A nanobody against a Pedobacter DksA C4-type domain-containing protein

The starting design was a 115-residue nanobody, modelled across the helices and strands of a DksA C4-type domain-containing protein from an unclassified Pedobacter. All structures and effects described here came from prediction rather than measurement, and may not reflect real binding.

Target sequence, possibly one domain of the protein: MQNLTIQELFDNFERLNKEVDVIEKEISEIEFDDHSTKEFITADQAEQYLQDAAAFELRQNELEKLKQQVIEVADILSDKLCRVNTKVKLIDKDDNCEVLVYCSEGSIIVEDCKSEEKEIIVE

Starting nanobody: QVQLVESGGGLVQAGGSLRLSCAASGFRISFVVMYWYRQAPGKEREWVAAINNIRFETEYADSVKGRFTISRDNAKNTVYLQMNSLKPEDTAVYYCYVYLREEYWGQGTQVTVSA

Numbering runs sequentially along each chain, without an antibody scheme. In the binder's CDR1, R28 formed salt bridges with the target's E14, D92, D95 and D112 and a backbone hydrogen bond with V110, while F31 lay against the target's F10, F13, I108 and V110. In CDR2, R55 paired with the target's D75, and F56 rested on its helical residues K67, V70 and I71. Framework residues R72 and N74 met the target's E24 and D21. From CDR3, Y99, L100 and R101 reached the target's E105, I109 and Y102 respectively.

All substitutions were in the binder. Each design was built on the baseline, the best design up to that point, and compared with it.

Where S30→V + F56→Y was made, predicted affinity fell sharply. S30 had only grazed the target's F13, whereas F56 had covered K67, V70 and I71. The variant could not be placed reliably. A hydroxyl may be awkward on that largely nonpolar patch, but the valine could also have contributed.

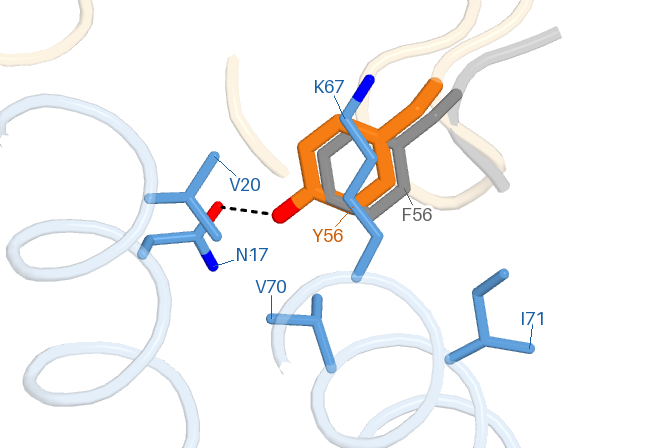
F56→Y beside the target's V20, K67, V70 and I71, with the old side chain gray, the new one orange and target residues blue. Dashes in these pictures mark polar contacts in a single prediction; some don't hold up in repeat predictions, and the text doesn't count them.

F27→W + F31→V lowered predicted affinity. Position 27 stayed at the margin, near the target's V110. V31 kept F13, I108 and V110 and added I109, but no longer reached F10. The binder's I54 picked up the target's S107 and I108, which apparently did not make up for the smaller side chain at 31.

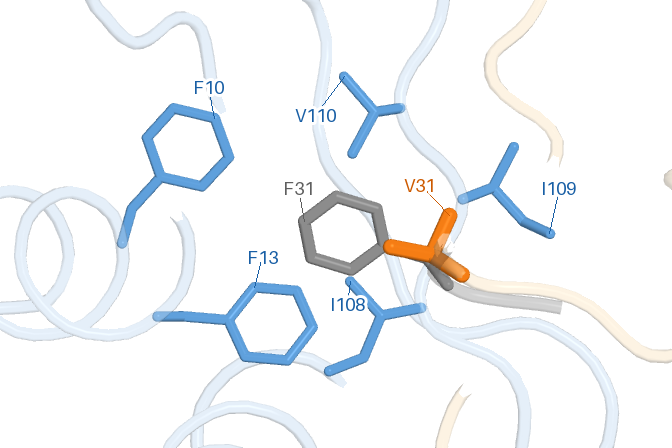
F31→V with the target's F10, F13, I108, I109 and V110.

The R55→K + F56→Q variant showed much poorer predicted binding and had no dependable orientation. Lysine kept the charge that had paired with the target's D75, but glutamine put a polar amide where a ring had covered V70 and I71, plausibly the greater cost.

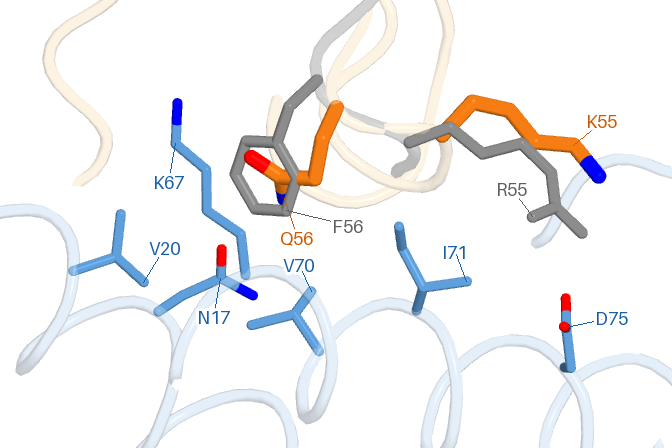
F56→Q and R55→K near the target's K67, V70, I71 and D75.

With F31→V + F56→N, computed affinity dropped far below the baseline. Both rings were gone, one from the target's F10 and F13 and one from V70 and I71, and the placement became uncertain. V31 had still docked earlier, which cast suspicion on the short, polar asparagine.

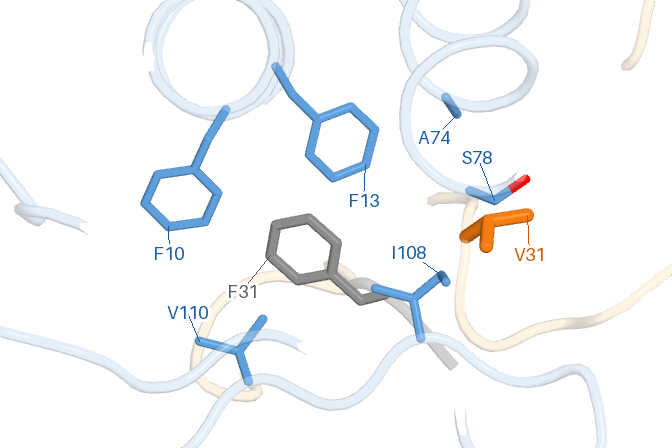
F31→V among the target's F10, F13, I108 and V110.

In the F56→V + Y99→I variant, the modelled association was far weaker, with no trustworthy arrangement. Valine was nonpolar but probably too short to span the target's K67, V70 and I71. Isoleucine also lacked the hydroxyl with which Y99 could bond to E105.

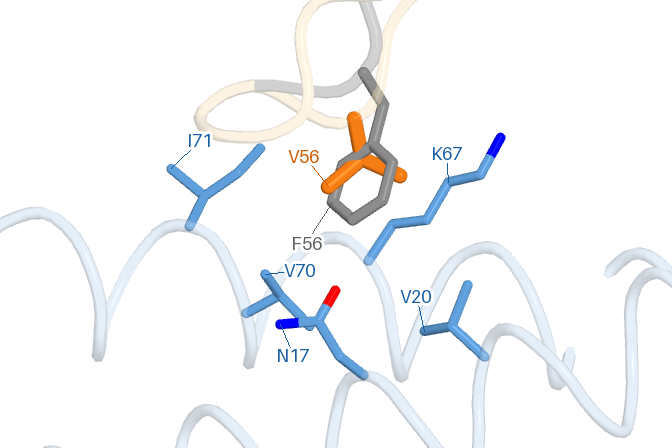
F56→V facing the target's V20, K67, V70 and I71.

With G26→D + I54→V present, the binder's predicted hold tightened. G26 had skimmed the target's V110 and E111, whereas D26 made a backbone-to-backbone hydrogen bond with D112. That bond did not use the carboxylate, so replacing flexible glycine may simply have steadied the loop. V54 stayed lightly against the target's V70, I71 and A74 and left I108. Both substitutions entered the baseline.

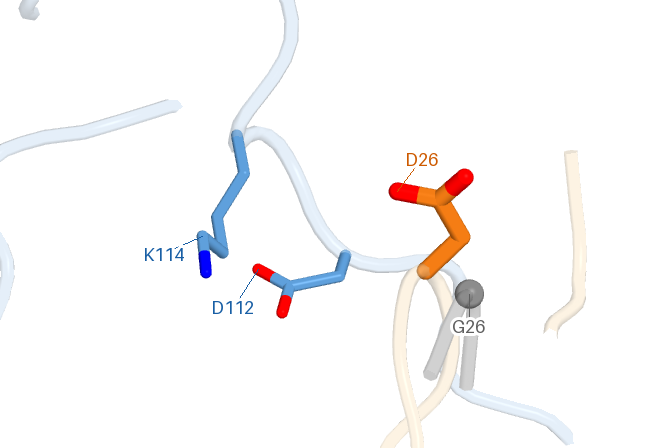
G26→D alongside the target's D112 and K114.

Where S30→W + R55→K was made, predicted affinity was about the same. W30 extended the contact with the target's F13 to F10 and E14, but K55 lost the D75 salt bridge and only brushed I71. The binder's F31 also lost F10, and F56 lost a contact with V20 present in the baseline. Gains and losses may have cancelled, and neither substitution was kept. Since K55 was tolerated here, Q56 looked the likelier cause of the earlier loss.

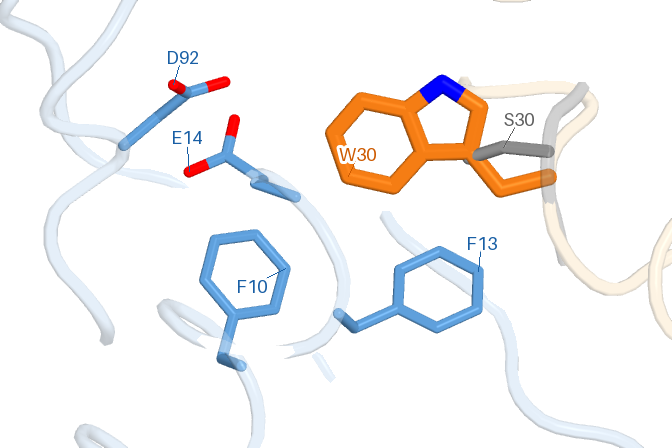
S30→W with the target's F10, F13, E14 and D92.

D26→S + L100→V also left computed affinity essentially unchanged. S26 gave up the backbone bond to the target's D112, and V100 kept I109 while losing a backbone bond that L100 had made to S104. Neither bond appeared indispensable, and the baseline stayed as it was.

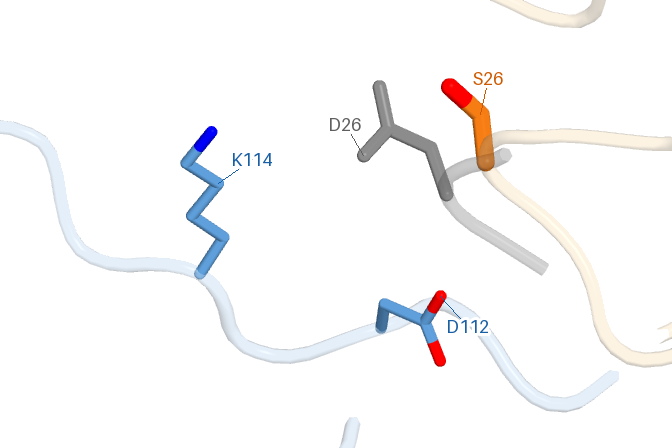
D26→S near the target's D112 and K114.

The F56→V + R101→G variant showed far poorer predicted binding and no settled position. It shortened the side chain covering the target's V20, K67, V70 and I71 and removed the one lying on Y102. Glycine may also have loosened CDR3.

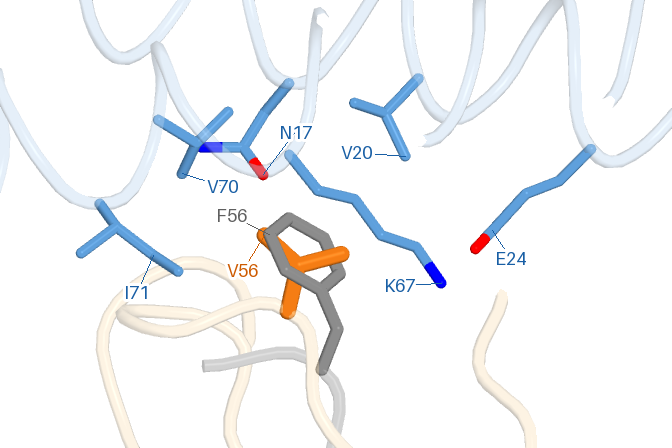
F56→V with the target's V20, E24, K67, V70 and I71.

With R28→E + F56→L, expected affinity decreased steeply, and the complex could not be modelled with confidence. Glutamate would bring negative charge to the target's E14, D92, D95 and D112, where arginine had made salt bridges, so repulsion was a likely cause. Leucine also removed the ring from V70 and I71.

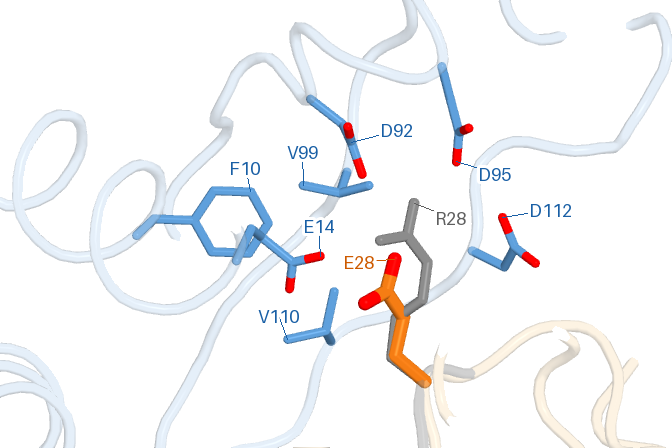
R28→E laid onto the earlier design's pose, with the target's E14, D92, D95, V110 and D112.

In the D26→V + R28→T variant, the predicted interaction was much weaker and its geometry unresolved. F56 was intact this time. Threonine was too short and lacked the charge to replace arginine in the target's acidic cluster, while branched valine may have disturbed the backbone beside D112.

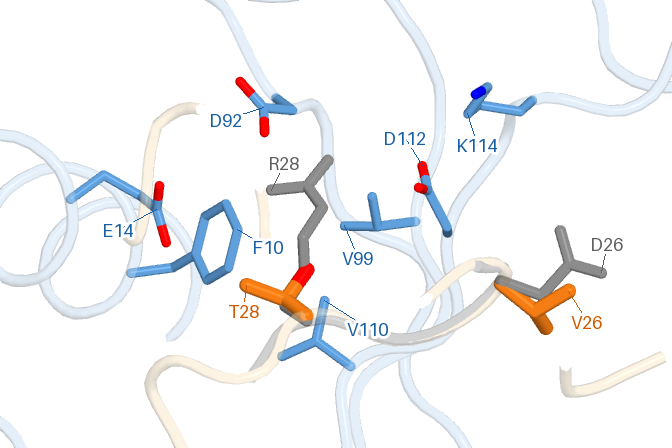
R28→T and D26→V laid onto the earlier design's pose, near the target's E14, D92, V110 and D112.

Given R28→M + R101→V, the modelled hold loosened greatly, again without a reliable placement. Methionine offered length but no salt bridges, suggesting that the acidic cluster needed positive charge. The loss of R101 from the target's Y102 could also have contributed.

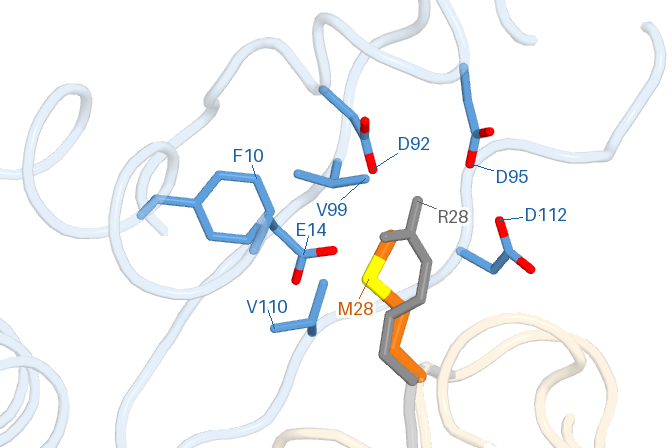
R28→M laid onto the earlier design's pose, among the target's E14, D92, D95 and D112.

Where Y99→R + R101→E was made, predicted affinity climbed. R99 turned the hydrogen bond with the target's E105 into a salt bridge. E101 stayed on Y102 and paired with the target's K87, which had faced a like charge in the starting design, although it now lay near the acidic E111. Better charge matching probably explained the gain, and both substitutions were carried forward.

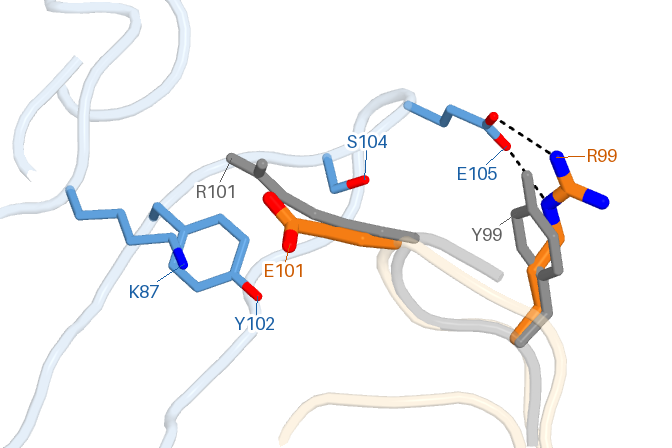
R101→E and Y99→R with the target's K87, Y102, S104 and E105.

F27→L + F56→L greatly diminished predicted affinity and left the docking uncertain. F27 had made only glancing contact with the target's V110, E111 and D112, though it might have supported its own loop. Leucine at 56 seemed a poor replacement for a flat ring across V20, K67, V70 and I71.

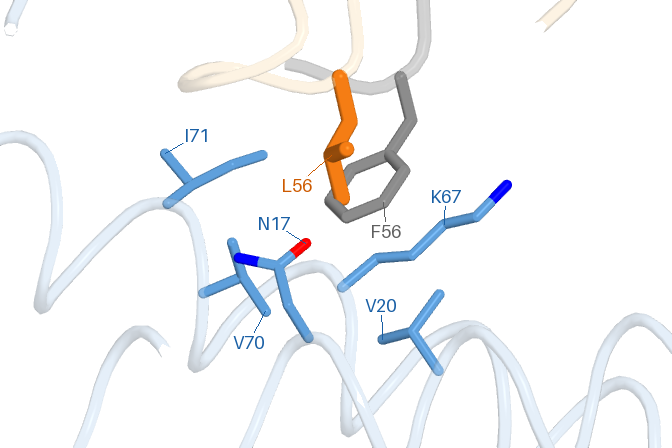
F56→L against the target's V20, K67, V70 and I71.

The F31→Y + L100→W variant showed better predicted binding. Y31 retained the target's F10, F13, I108 and V110 and added packing and a hydrogen bond with E14, suiting a nonpolar patch with an acidic rim. W100 kept I109, lay against S104, and made a hydrogen bond to Y102 and a backbone one to S104. Elsewhere, the binder's N74 regained its bond to D21, and E101 moved off the target's Y102 and E111. The pair joined the baseline, with their separate contributions unknown.

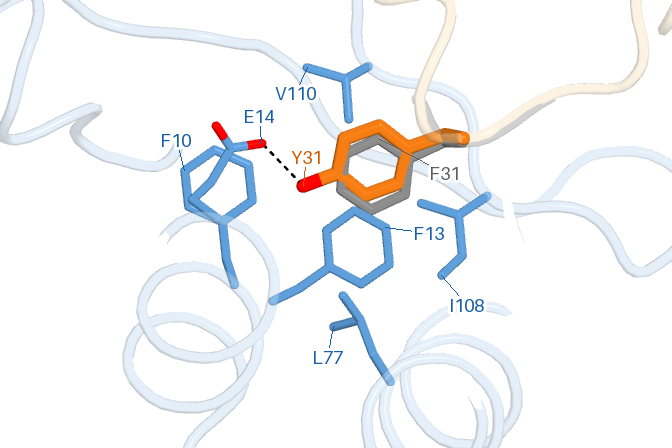
F31→Y with the target's F10, F13, E14, I108 and V110.

With Y31→R + F56→L, computed affinity fell far below the baseline, and no credible arrangement emerged. Arginine might have paired with the target's E14, but it put a charge against F10, F13, I108 and V110. L56 had already featured in other large losses, so the arginine could not be judged alone.

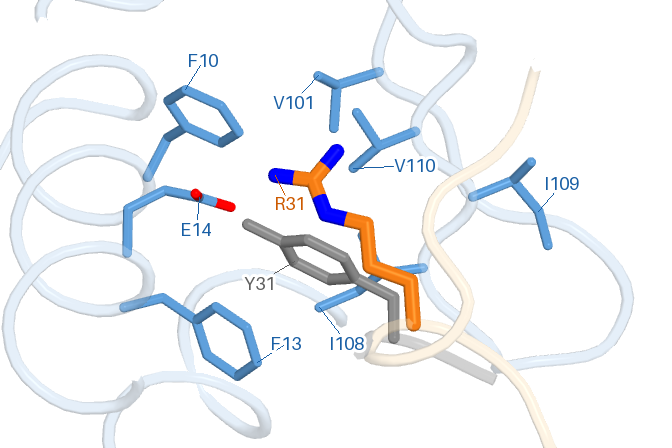
Y31→R laid onto the earlier design's pose, near the target's F10, F13, E14, I108 and V110.

In the D26→H + E101→Y variant, predicted binding was far weaker, although the binder still docked. H26 lost the backbone bond to the target's D112. E101 had by now only skimmed S104, whereas Y101 packed against Y102, as did W100. These contacts did not explain so large a drop, since serine had lost the same bond with little apparent cost.

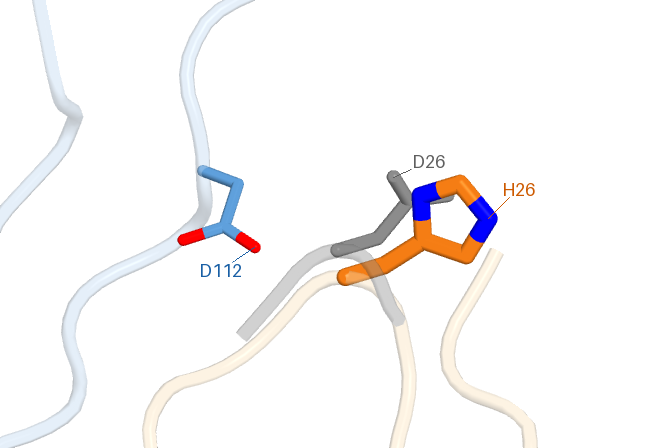
D26→H next to the target's D112.

With D26→V + Y31→N present, the expected hold loosened drastically and the orientation was undetermined. Asparagine was probably too small and polar to cover the target's F10, F13, I108 and V110, and valine again replaced the residue bonded to D112.

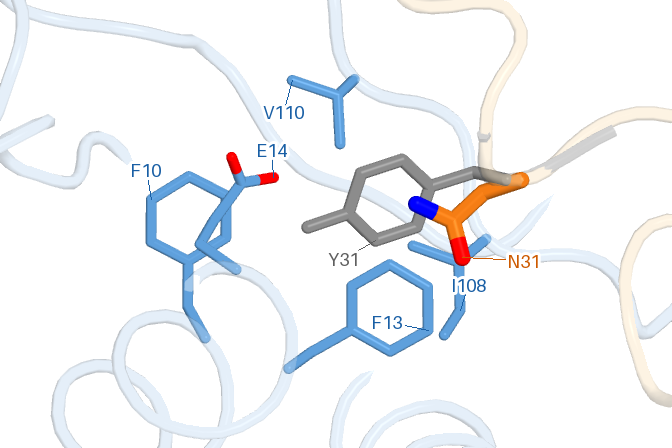
Y31→N laid onto the earlier design's pose, with the target's F10, F13, E14, I108 and V110.

The best design overall carried G26→D + F31→Y + I54→V + Y99→R + L100→W + R101→E. It was predicted to bind far better than the starting nanobody, with a confidently modelled interface.

Final nanobody: QVQLVESGGGLVQAGGSLRLSCAASDFRISYVVMYWYRQAPGKEREWVAAINNVRFETEYADSVKGRFTISRDNAKNTVYLQMNSLKPEDTAVYYCYVRWEEEYWGQGTQVTVSA

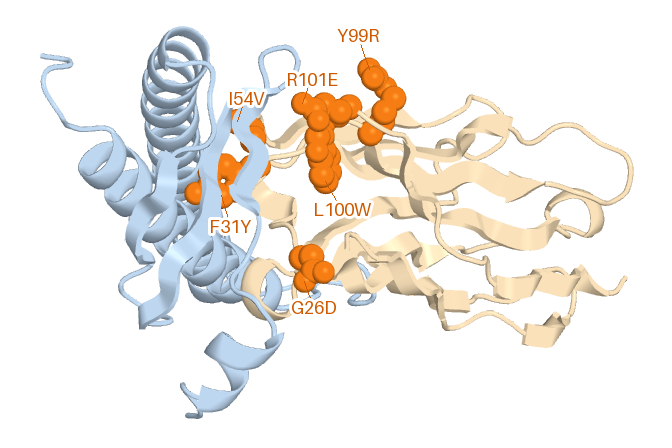
The final complex, with the target pale blue, the binder pale orange and side chains that differ from the start as orange spheres.

The predictions favored an interface built around binder positions 28, 31 and 56, although the paired substitutions made each assignment an inference. Position 28 called for arginine, facing the target's E14, D92 and D112 and bonded through its backbone to V110. Position 31 called for an aromatic ring on F10, F13, I108 and V110, with tyrosine also reaching E14. Position 56 called for phenylalanine on V20, K67, V70 and I71, and every design that replaced it, even with tyrosine or leucine, fared far worse.

Around that core, the predictions favored the binder's R99 against the target's E105, W100 along Y102, S104 and I109, and aspartate or serine at 26. The binder's R55, R72 and N74 served the acidic D75, E24 and D21, though the D75 salt bridge could be traded away. E101 was kept, but its K87 salt bridge did not persist. The changes to avoid were neutral or acidic residues at 28, small or charged ones at 31, any of the tested replacements at 56 and, less certainly, valine or histidine at 26.